Client: My target is a helix-turn-helix domain-containing protein from Ktedonobacterales: MPATETAKGDAPPIRMLLTMRQVAQALSLSLRFANTLVLTGQIRSVKIGRSRRVWVADLQAFVERQAELS

My starting antibody Fv is: VH: QVQLVQSGAEVKKPGSSVKVSCKASGGTSSNLAISWVRQAPGQGLEWMGWIISFNGRINYAQKFQGRVIITADESSNTAYMELNSLKSEDTAVYYCAKLKLFLDVLVVGITGLTLAIWGQGTMVTVSS VL: DIVLTQTPLSLPVSLGDQASISCRSSQSLLLSDGNNVLHWYLQKPGQSPKLLIYKASNRFSGVPDRFSGSGSGTDFTLKISRVEAEDLGVYFCSQGFIDKPTTFGAGTKLELK

Predicted structure:
Amino acid sequence: MPATETAKGDAPPIRMLLTMRQVAQALSLSLRFANTLVLTGQIRSVKIGRSRRVWVADLQAFVERQAELS
Amino acid sequence: QVQLVQSGAEVKKPGSSVKVSCKASGGTSSNLAISWVRQAPGQGLEWMGWIISFNGRINYAQKFQGRVIITADESSNTAYMELNSLKSEDTAVYYCAKLKLFLDVLVVGITGLTLAIWGQGTMVTVSS
Amino acid sequence: DIVLTQTPLSLPVSLGDQASISCRSSQSLLLSDGNNVLHWYLQKPGQSPKLLIYKASNRFSGVPDRFSGSGSGTDFTLKISRVEAEDLGVYFCSQGFIDKPTTFGAGTKLELK
Repeated sequence: MPATETAKGDAPPIRMLLTMRQVAQALSLSLRFANTLVLTGQIRSVKIGRSRRVWVADLQAFVERQAELS
Repeated sequence: QVQLVQSGAEVKKPGSSVKVSCKASGGTSSNLAISWVRQAPGQGLEWMGWIISFNGRINYAQKFQGRVIITADESSNTAYMELNSLKSEDTAVYYCAKLKLFLDVLVVGITGLTLAIWGQGTMVTVSS
Repeated sequence: DIVLTQTPLSLPVSLGDQASISCRSSQSLLLSDGNNVLHWYLQKPGQSPKLLIYKASNRFSGVPDRFSGSGSGTDFTLKISRVEAEDLGVYFCSQGFIDKPTTFGAGTKLELK
């Protein structure tokens, strides 16, 4: 009989918000083009103080829209 | 519904080239992420390469490096695969497939893909 | 390249049977976020392949709930709880790391006894 195995929970904390530099890196885009995607509304963003940030969930949605049924 | 419609079947001589088109329709996407896979008669699936138009990345299978050219035309929502210096071993059905890309939230990057929607296939027969 | 080994290569069934197909990978398919980049496709006779299961256990849109995927790391299983005639064909597992060549298992032919 196979033994039951409990997975250890050592996952690092999930980042919730990304800088525009992180968005550009994640998509393999220039910072300028990543900013264009945000400014044209293709990726939702929020302002926190003077900084613009993107929720990870919204970046996932953009990536999935590029490959999903509409 | 998004659909991929490929160009028609082709019969080619050895040493020639073929260019297969793959048009995305029925959706609103302005960007193409397309993989190309072939299947010889009675055989399994063999990956040839992919293109992700929004970031300009292209990746070719080593076996086809130097013989295959994958391109995309965003204005027509059409991807192309050109295979040069054809041999009889290149006789196969050629599929395009629209990629579903996966973001890894911990490393903050696109790390995975799957072939979500497939075209109908294009038979390419190479014979003398 | 990552090698995927499917067993069995041929699986004769009667309609209504439970079916189980194994895929074993030469390398771990586990990502740091806990997802596996292991996918299942069905190619029905005379048709293009279609996505069934992505990331080991997620059913693609329109796939009936009689299909389920499980496993992690190197060992994965596709199960069909009650085989229907429309389920017949060749099942392929595949891995899809972005920075590695995409590879496929050799396929498992699900066919009537």

Which surface are we looking at?

Consultant: A largely helical one, mixing nonpolar residues such as Ala26, Phe62 and Val63 with polar ones such as Gln60 and Gln66. Target residues go unprefixed, H: and L: mark the antibody's heavy and light chains, and numbering is sequential along each chain. Every structure and binding outcome here comes from computation rather than experiment. The starting antibody has no reliably predicted placement.

Client: What about H:Phe54 to Gly, H:Val105 to Leu, H:Gly109 to Thr and H:Ala116 to Lys?

Consultant: That candidate ranks lower than the start. Neither docks convincingly, so contacts cannot explain these CDR-H2 and CDR-H3 mutations.

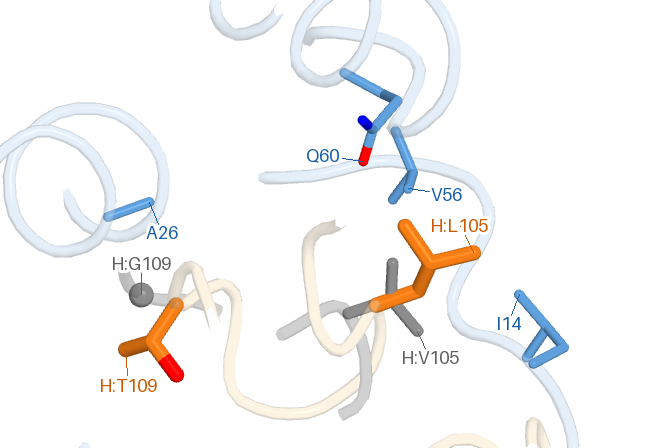
H:Val105 to Leu and H:Gly109 to Thr near Ile14, Ala26 and Val56, with old side chains gray, new ones orange and target residues blue. Dashes in these pictures mark polar contacts in a single prediction; the discussion ignores those that don't recur across predictions.

Client: And H:Phe54 to Met, H:Leu106 to Phe, H:Ile110 to Thr and H:Ile117 to Leu?

Consultant: Predicted affinity is lower, again without a dependable structure to interpret. The start remains the working design.

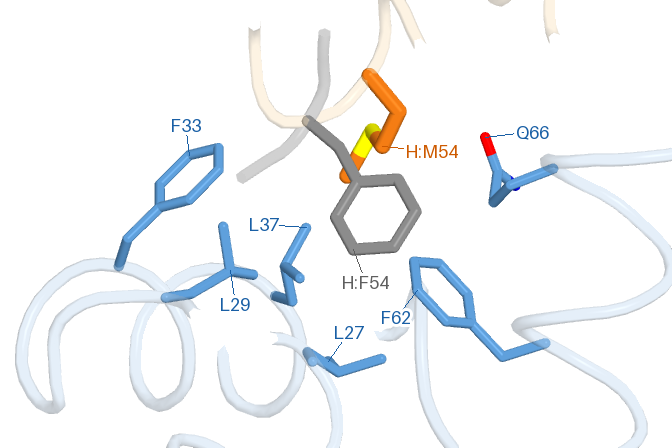
H:Phe54 to Met, with target Leu27, Phe33 and Phe62.

Client: What does H:Leu103 to Phe do alone?

Consultant: It ranks far higher and becomes the working design. The antibody now takes a definite position, with this CDR-H3 residue nestled against Ala26, Leu59, Gln60 and Val63 and its backbone hydrogen-bonded to Gln60 and Glu64. The broad, flat ring probably fills this mostly nonpolar patch better than branched leucine.

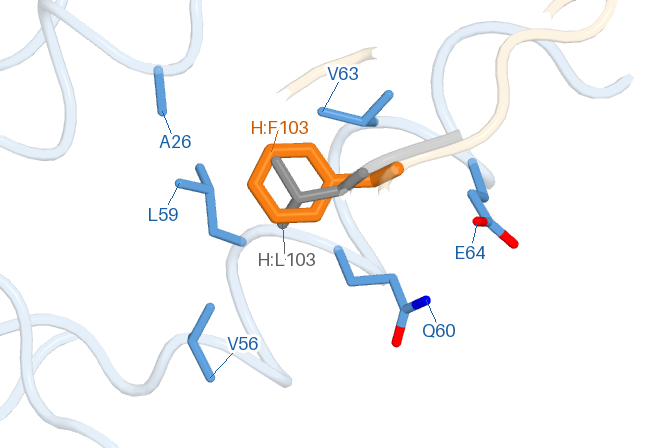
H:Leu103 to Phe, with target Ala26, Leu59, Gln60 and Val63.

Client: How about H:Phe54 to Met, H:Leu99 to Phe, H:Phe102 to Leu and H:Leu106 to Phe?

Consultant: This ranks lower than the working design. H:Met54 trades Leu27 and Gln66 for Phe62, while H:Phe99 and H:Leu102 give up faint contacts with Ala67 and Glu64. H:Phe106 still meets Ile14, but H:Ile110 leaves Val63. Any of these changes could contribute.

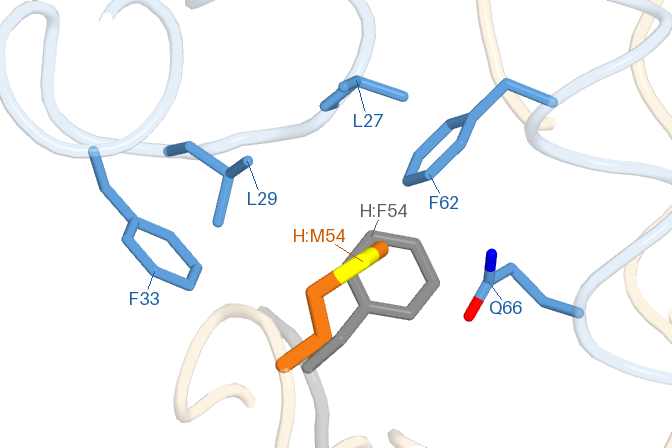
H:Phe54 to Met, with target Leu27, Phe62 and Gln66.

Client: And H:Phe103 to Lys?

Consultant: Predicted affinity is far lower, and the docking becomes uncertain. A flexible, charged side chain is presumably a poor substitute for a ring lying against Leu59 and Val63.

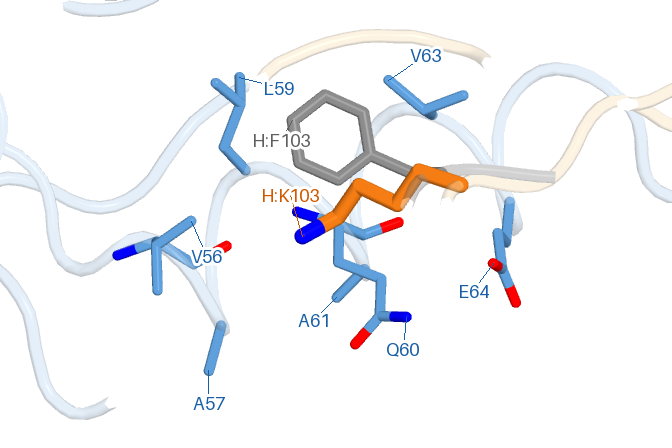
H:Phe103 to Lys, overlaid on the earlier pose, with target Leu59, Gln60 and Val63.

Client: What of H:Leu101 to His with H:Phe102 to Ile?

Consultant: The pair ranks far lower. H:Leu101 rests on Val63 and Ala67 in the working design, and H:Phe102 grazes Glu64; the candidate has no settled placement. Polar histidine may suit that nonpolar spot poorly, but neither mutation is isolated.

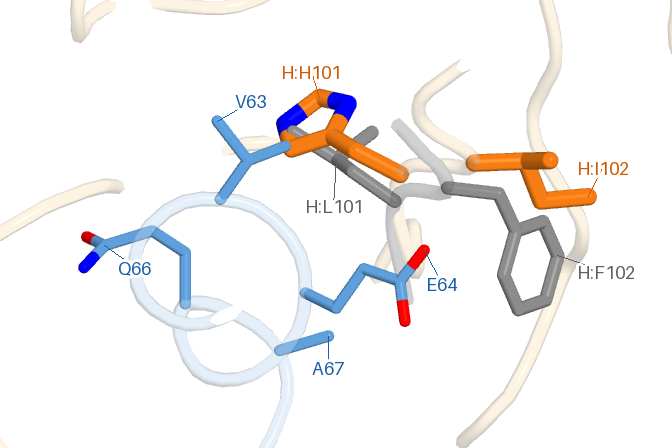
H:Leu101 to His and H:Phe102 to Ile, with target Val63, Glu64 and Ala67.

Client: Suppose we take H:Phe103 to Leu and H:Ile117 to Thr?

Consultant: Predicted affinity is much lower. The ring on Val63 and the isoleucine on Leu69 are both replaced, and no clear binding mode remains. Given the start's behavior, restoring leucine could be enough to explain it.

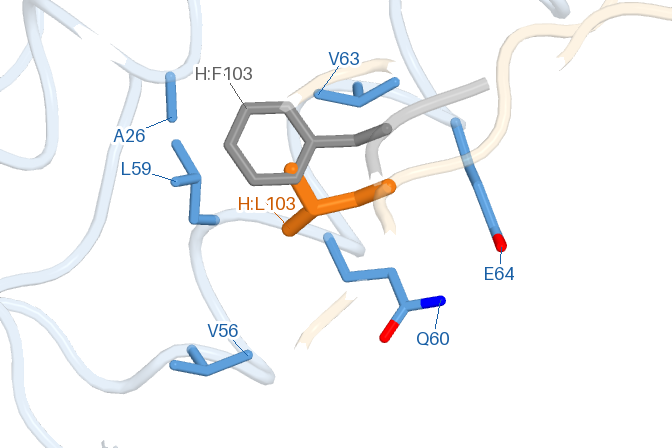
H:Phe103 to Leu, with target Ala26, Leu59 and Val63.

Client: And H:Ser29 to Asn with H:Arg57 to Tyr?

Consultant: It ranks far lower and cannot be placed reliably. The old contacts hardly explain why: H:Ser29 in CDR-H1 has no consistent partner, and H:Arg57 in CDR-H2 only brushes Ser28.

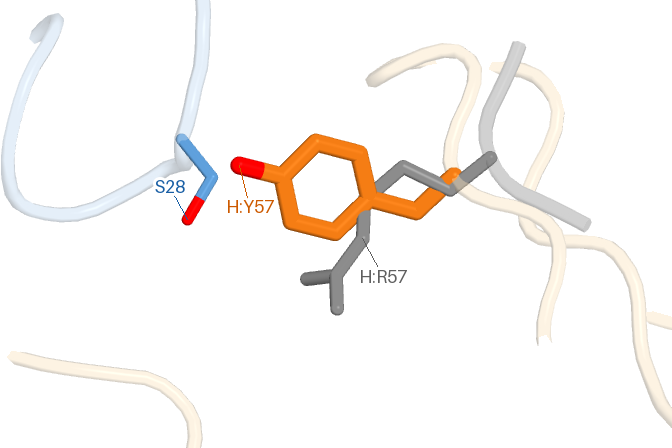
H:Arg57 to Tyr, with target Ser28.

Client: What happens with H:Gly109 to Asp?

Consultant: Predicted affinity is lower. Either residue only skims Ala26. Elsewhere, H:Phe54 gains Leu29, and L:Phe60 replaces H:Val2 against Leu69. Aspartate may disturb CDR-H3, though the contacts give no clear cause.

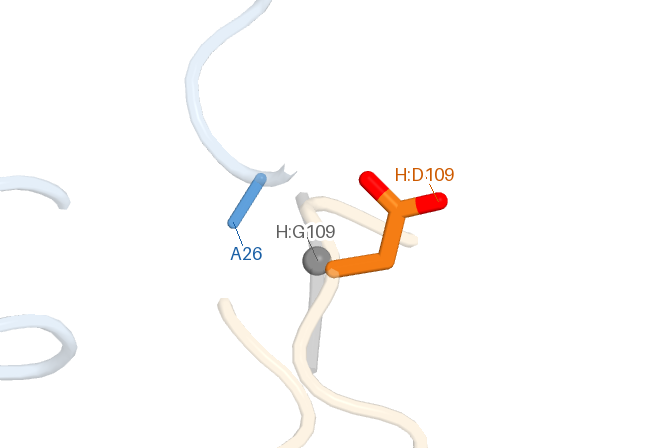
H:Gly109 to Asp, with target Ala26.

Client: How about H:Ser29 to Met, H:Leu101 to Phe, H:Leu106 to Tyr and H:Gly109 to Leu?

Consultant: Together they rank far lower. The old leucines lie against Val63, Ala67 and Ile14, whereas the candidate finds no convincing fit. Every replacement is larger, so crowding is plausible.

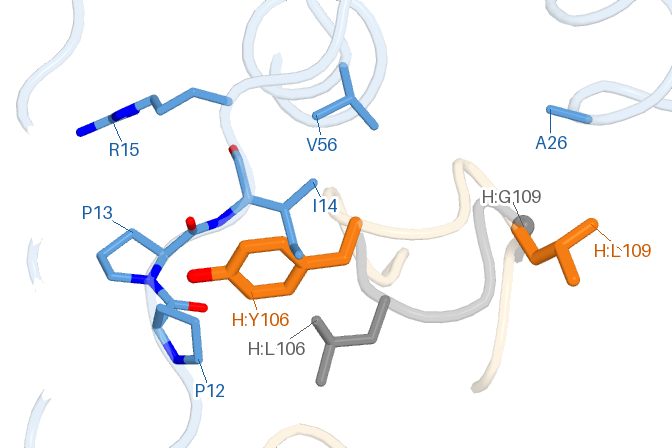
H:Leu106 to Tyr and H:Gly109 to Leu, overlaid on the earlier pose, with target Ile14 and Ala26.

Client: And H:Leu99 to Ile, H:Phe103 to Leu, H:Leu106 to Glu and H:Val108 to Thr?

Consultant: Predicted affinity is far lower, with the placement unresolved. Besides removing the ring, this puts a charge where H:Leu106 meets Ile14 and a hydroxyl where H:Val108 meets Leu18 and Val56. Each could weaken nonpolar packing.

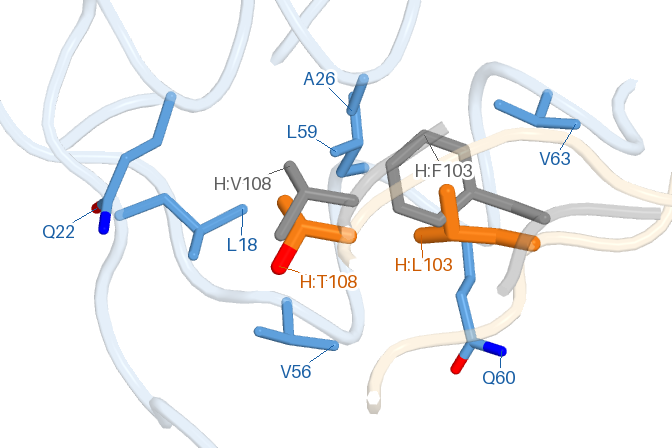
H:Phe103 to Leu and H:Val108 to Thr, with target Leu18, Val56 and Val63.

Client: What about just H:Ile117 to Leu?

Consultant: The ranking is essentially unchanged. Both isomers reach Leu69 from the end of CDR-H3, suggesting that branching matters little here. The working design keeps isoleucine.

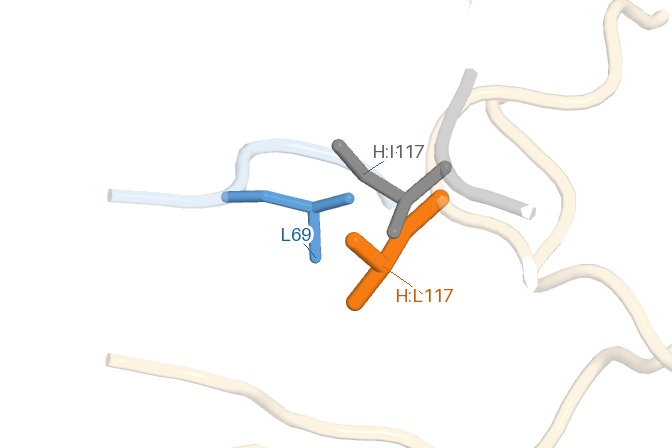
H:Ile117 to Leu, with target Leu69.

Client: And H:Asn31 to Tyr with H:Gly109 to Arg?

Consultant: Predicted affinity is higher, and both join the working design. In CDR-H1, asparagine contacts only Gln66; tyrosine also covers Phe62 and Val63 and hydrogen-bonds to the Val63 backbone. H:Arg109 just grazes Ala26, like glycine, and H:Ile117 loses Leu69. Tyrosine's ring and hydroxyl seem suited to this mixed surface, but the credit belongs to the pair.

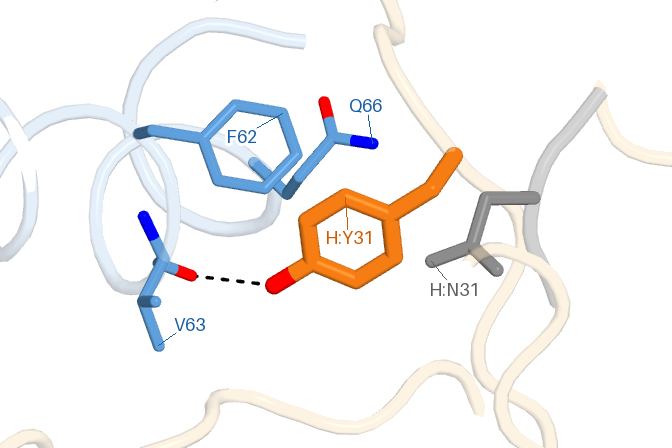
H:Asn31 to Tyr, with target Phe62, Val63 and Gln66.

Client: What about H:Gly27 to Tyr, H:Ala33 to Leu, H:Gly56 to His and H:Lys98 to Arg?

Consultant: This candidate ranks higher, so all four carry forward. Three small residues without stable partners give way to larger ones: H:Tyr27 lies on Ala67 and Leu69, H:Leu33 on Gln66, and H:His56 on Phe33. H:Arg98 hydrogen-bonds to the Gln66 backbone, where lysine only brushes Gln66 and Ala67.

The antibody also shifts. H:Gln3 reaches Leu69 and H:Gly26 hydrogen-bonds to Ser70, while H:Tyr31 and H:Phe103 lose their earlier hydrogen bonds. Wider coverage by CDR-H1 and CDR-H2 may outweigh those losses.

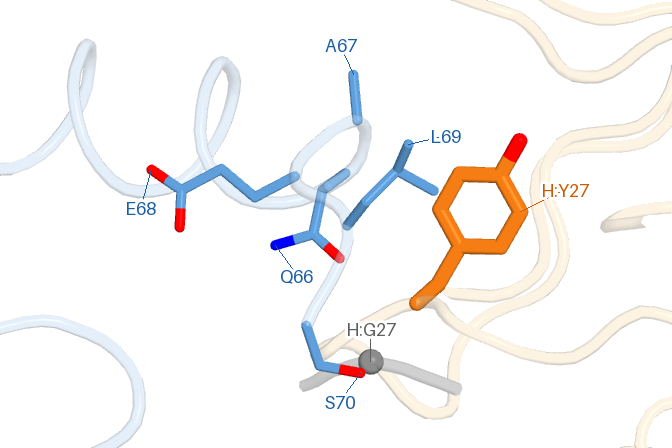
H:Gly27 to Tyr, with target Ala67, Leu69 and Ser70.

Client: And H:Gly26 to Arg, H:Asn55 to Tyr, H:Leu101 to Met and H:Phe103 to Trp?

Consultant: That ranks far lower, with no trustworthy docking. All four positions have partners to lose: H:Gly26 bonds to Ser70, H:Asn55 bonds to the Leu27 backbone, and H:Leu101 and H:Phe103 share Val63. Tryptophan may be too bulky, but its effect cannot be separated.

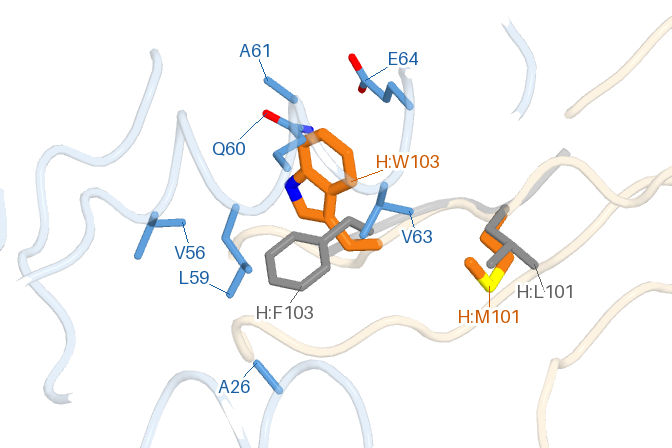
H:Phe103 to Trp and H:Leu101 to Met, overlaid on the earlier pose, with target Leu59, Gln60 and Val63.

Client: Which design is best overall?

Consultant: The one carrying H:Tyr27, H:Tyr31, H:Leu33, H:His56, H:Arg98, H:Phe103 and H:Arg109. It ranks far higher than the start and has a confidently predicted interface: VH: QVQLVQSGAEVKKPGSSVKVSCKASGYTSSYLLISWVRQAPGQGLEWMGWIISFNHRINYAQKFQGRVIITADESSNTAYMELNSLKSEDTAVYYCARLKLFFDVLVVRITGLTLAIWGQGTMVTVSS VL: DIVLTQTPLSLPVSLGDQASISCRSSQSLLLSDGNNVLHWYLQKPGQSPKLLIYKASNRFSGVPDRFSGSGSGTDFTLKISRVEAEDLGVYFCSQGFIDKPTTFGAGTKLELK

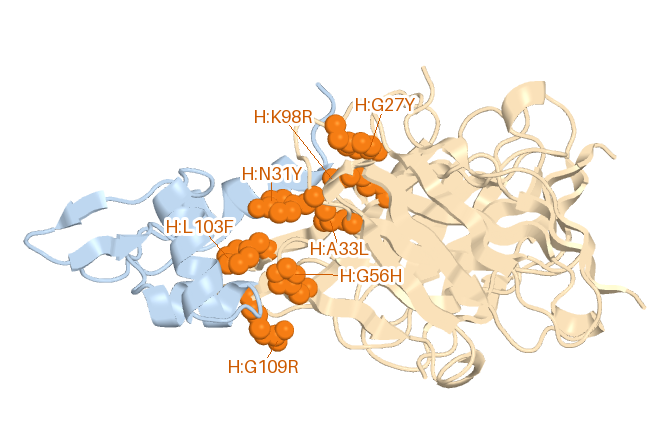
The whole complex, target pale blue and antibody pale orange, with side chains that differ from the start as orange spheres.

Client: So what does this target want?

Consultant: The predictions favor a nonpolar CDR-H3 surface centered on H:Phe103, against Ala26, Leu59, Gln60 and Val63. That is the only gain traced to a single mutation. Aliphatic side chains surround it: H:Leu101 and H:Ile110 on Val63, H:Val105 and H:Leu106 on Ile14, and H:Val108 on Leu18.

On evidence from grouped mutations, they also favor rings at H:Tyr27, H:Tyr31 and H:His56, reaching Leu69, Phe62 and Phe33 respectively. Gln66 takes packing from H:Leu33 and a backbone hydrogen bond from H:Arg98.

They disfavor leucine or lysine at H:103 and aspartate at H:109. Combinations that put polar or bulkier residues at H:101 or H:106 also rank lower, though the blame there is uncertain.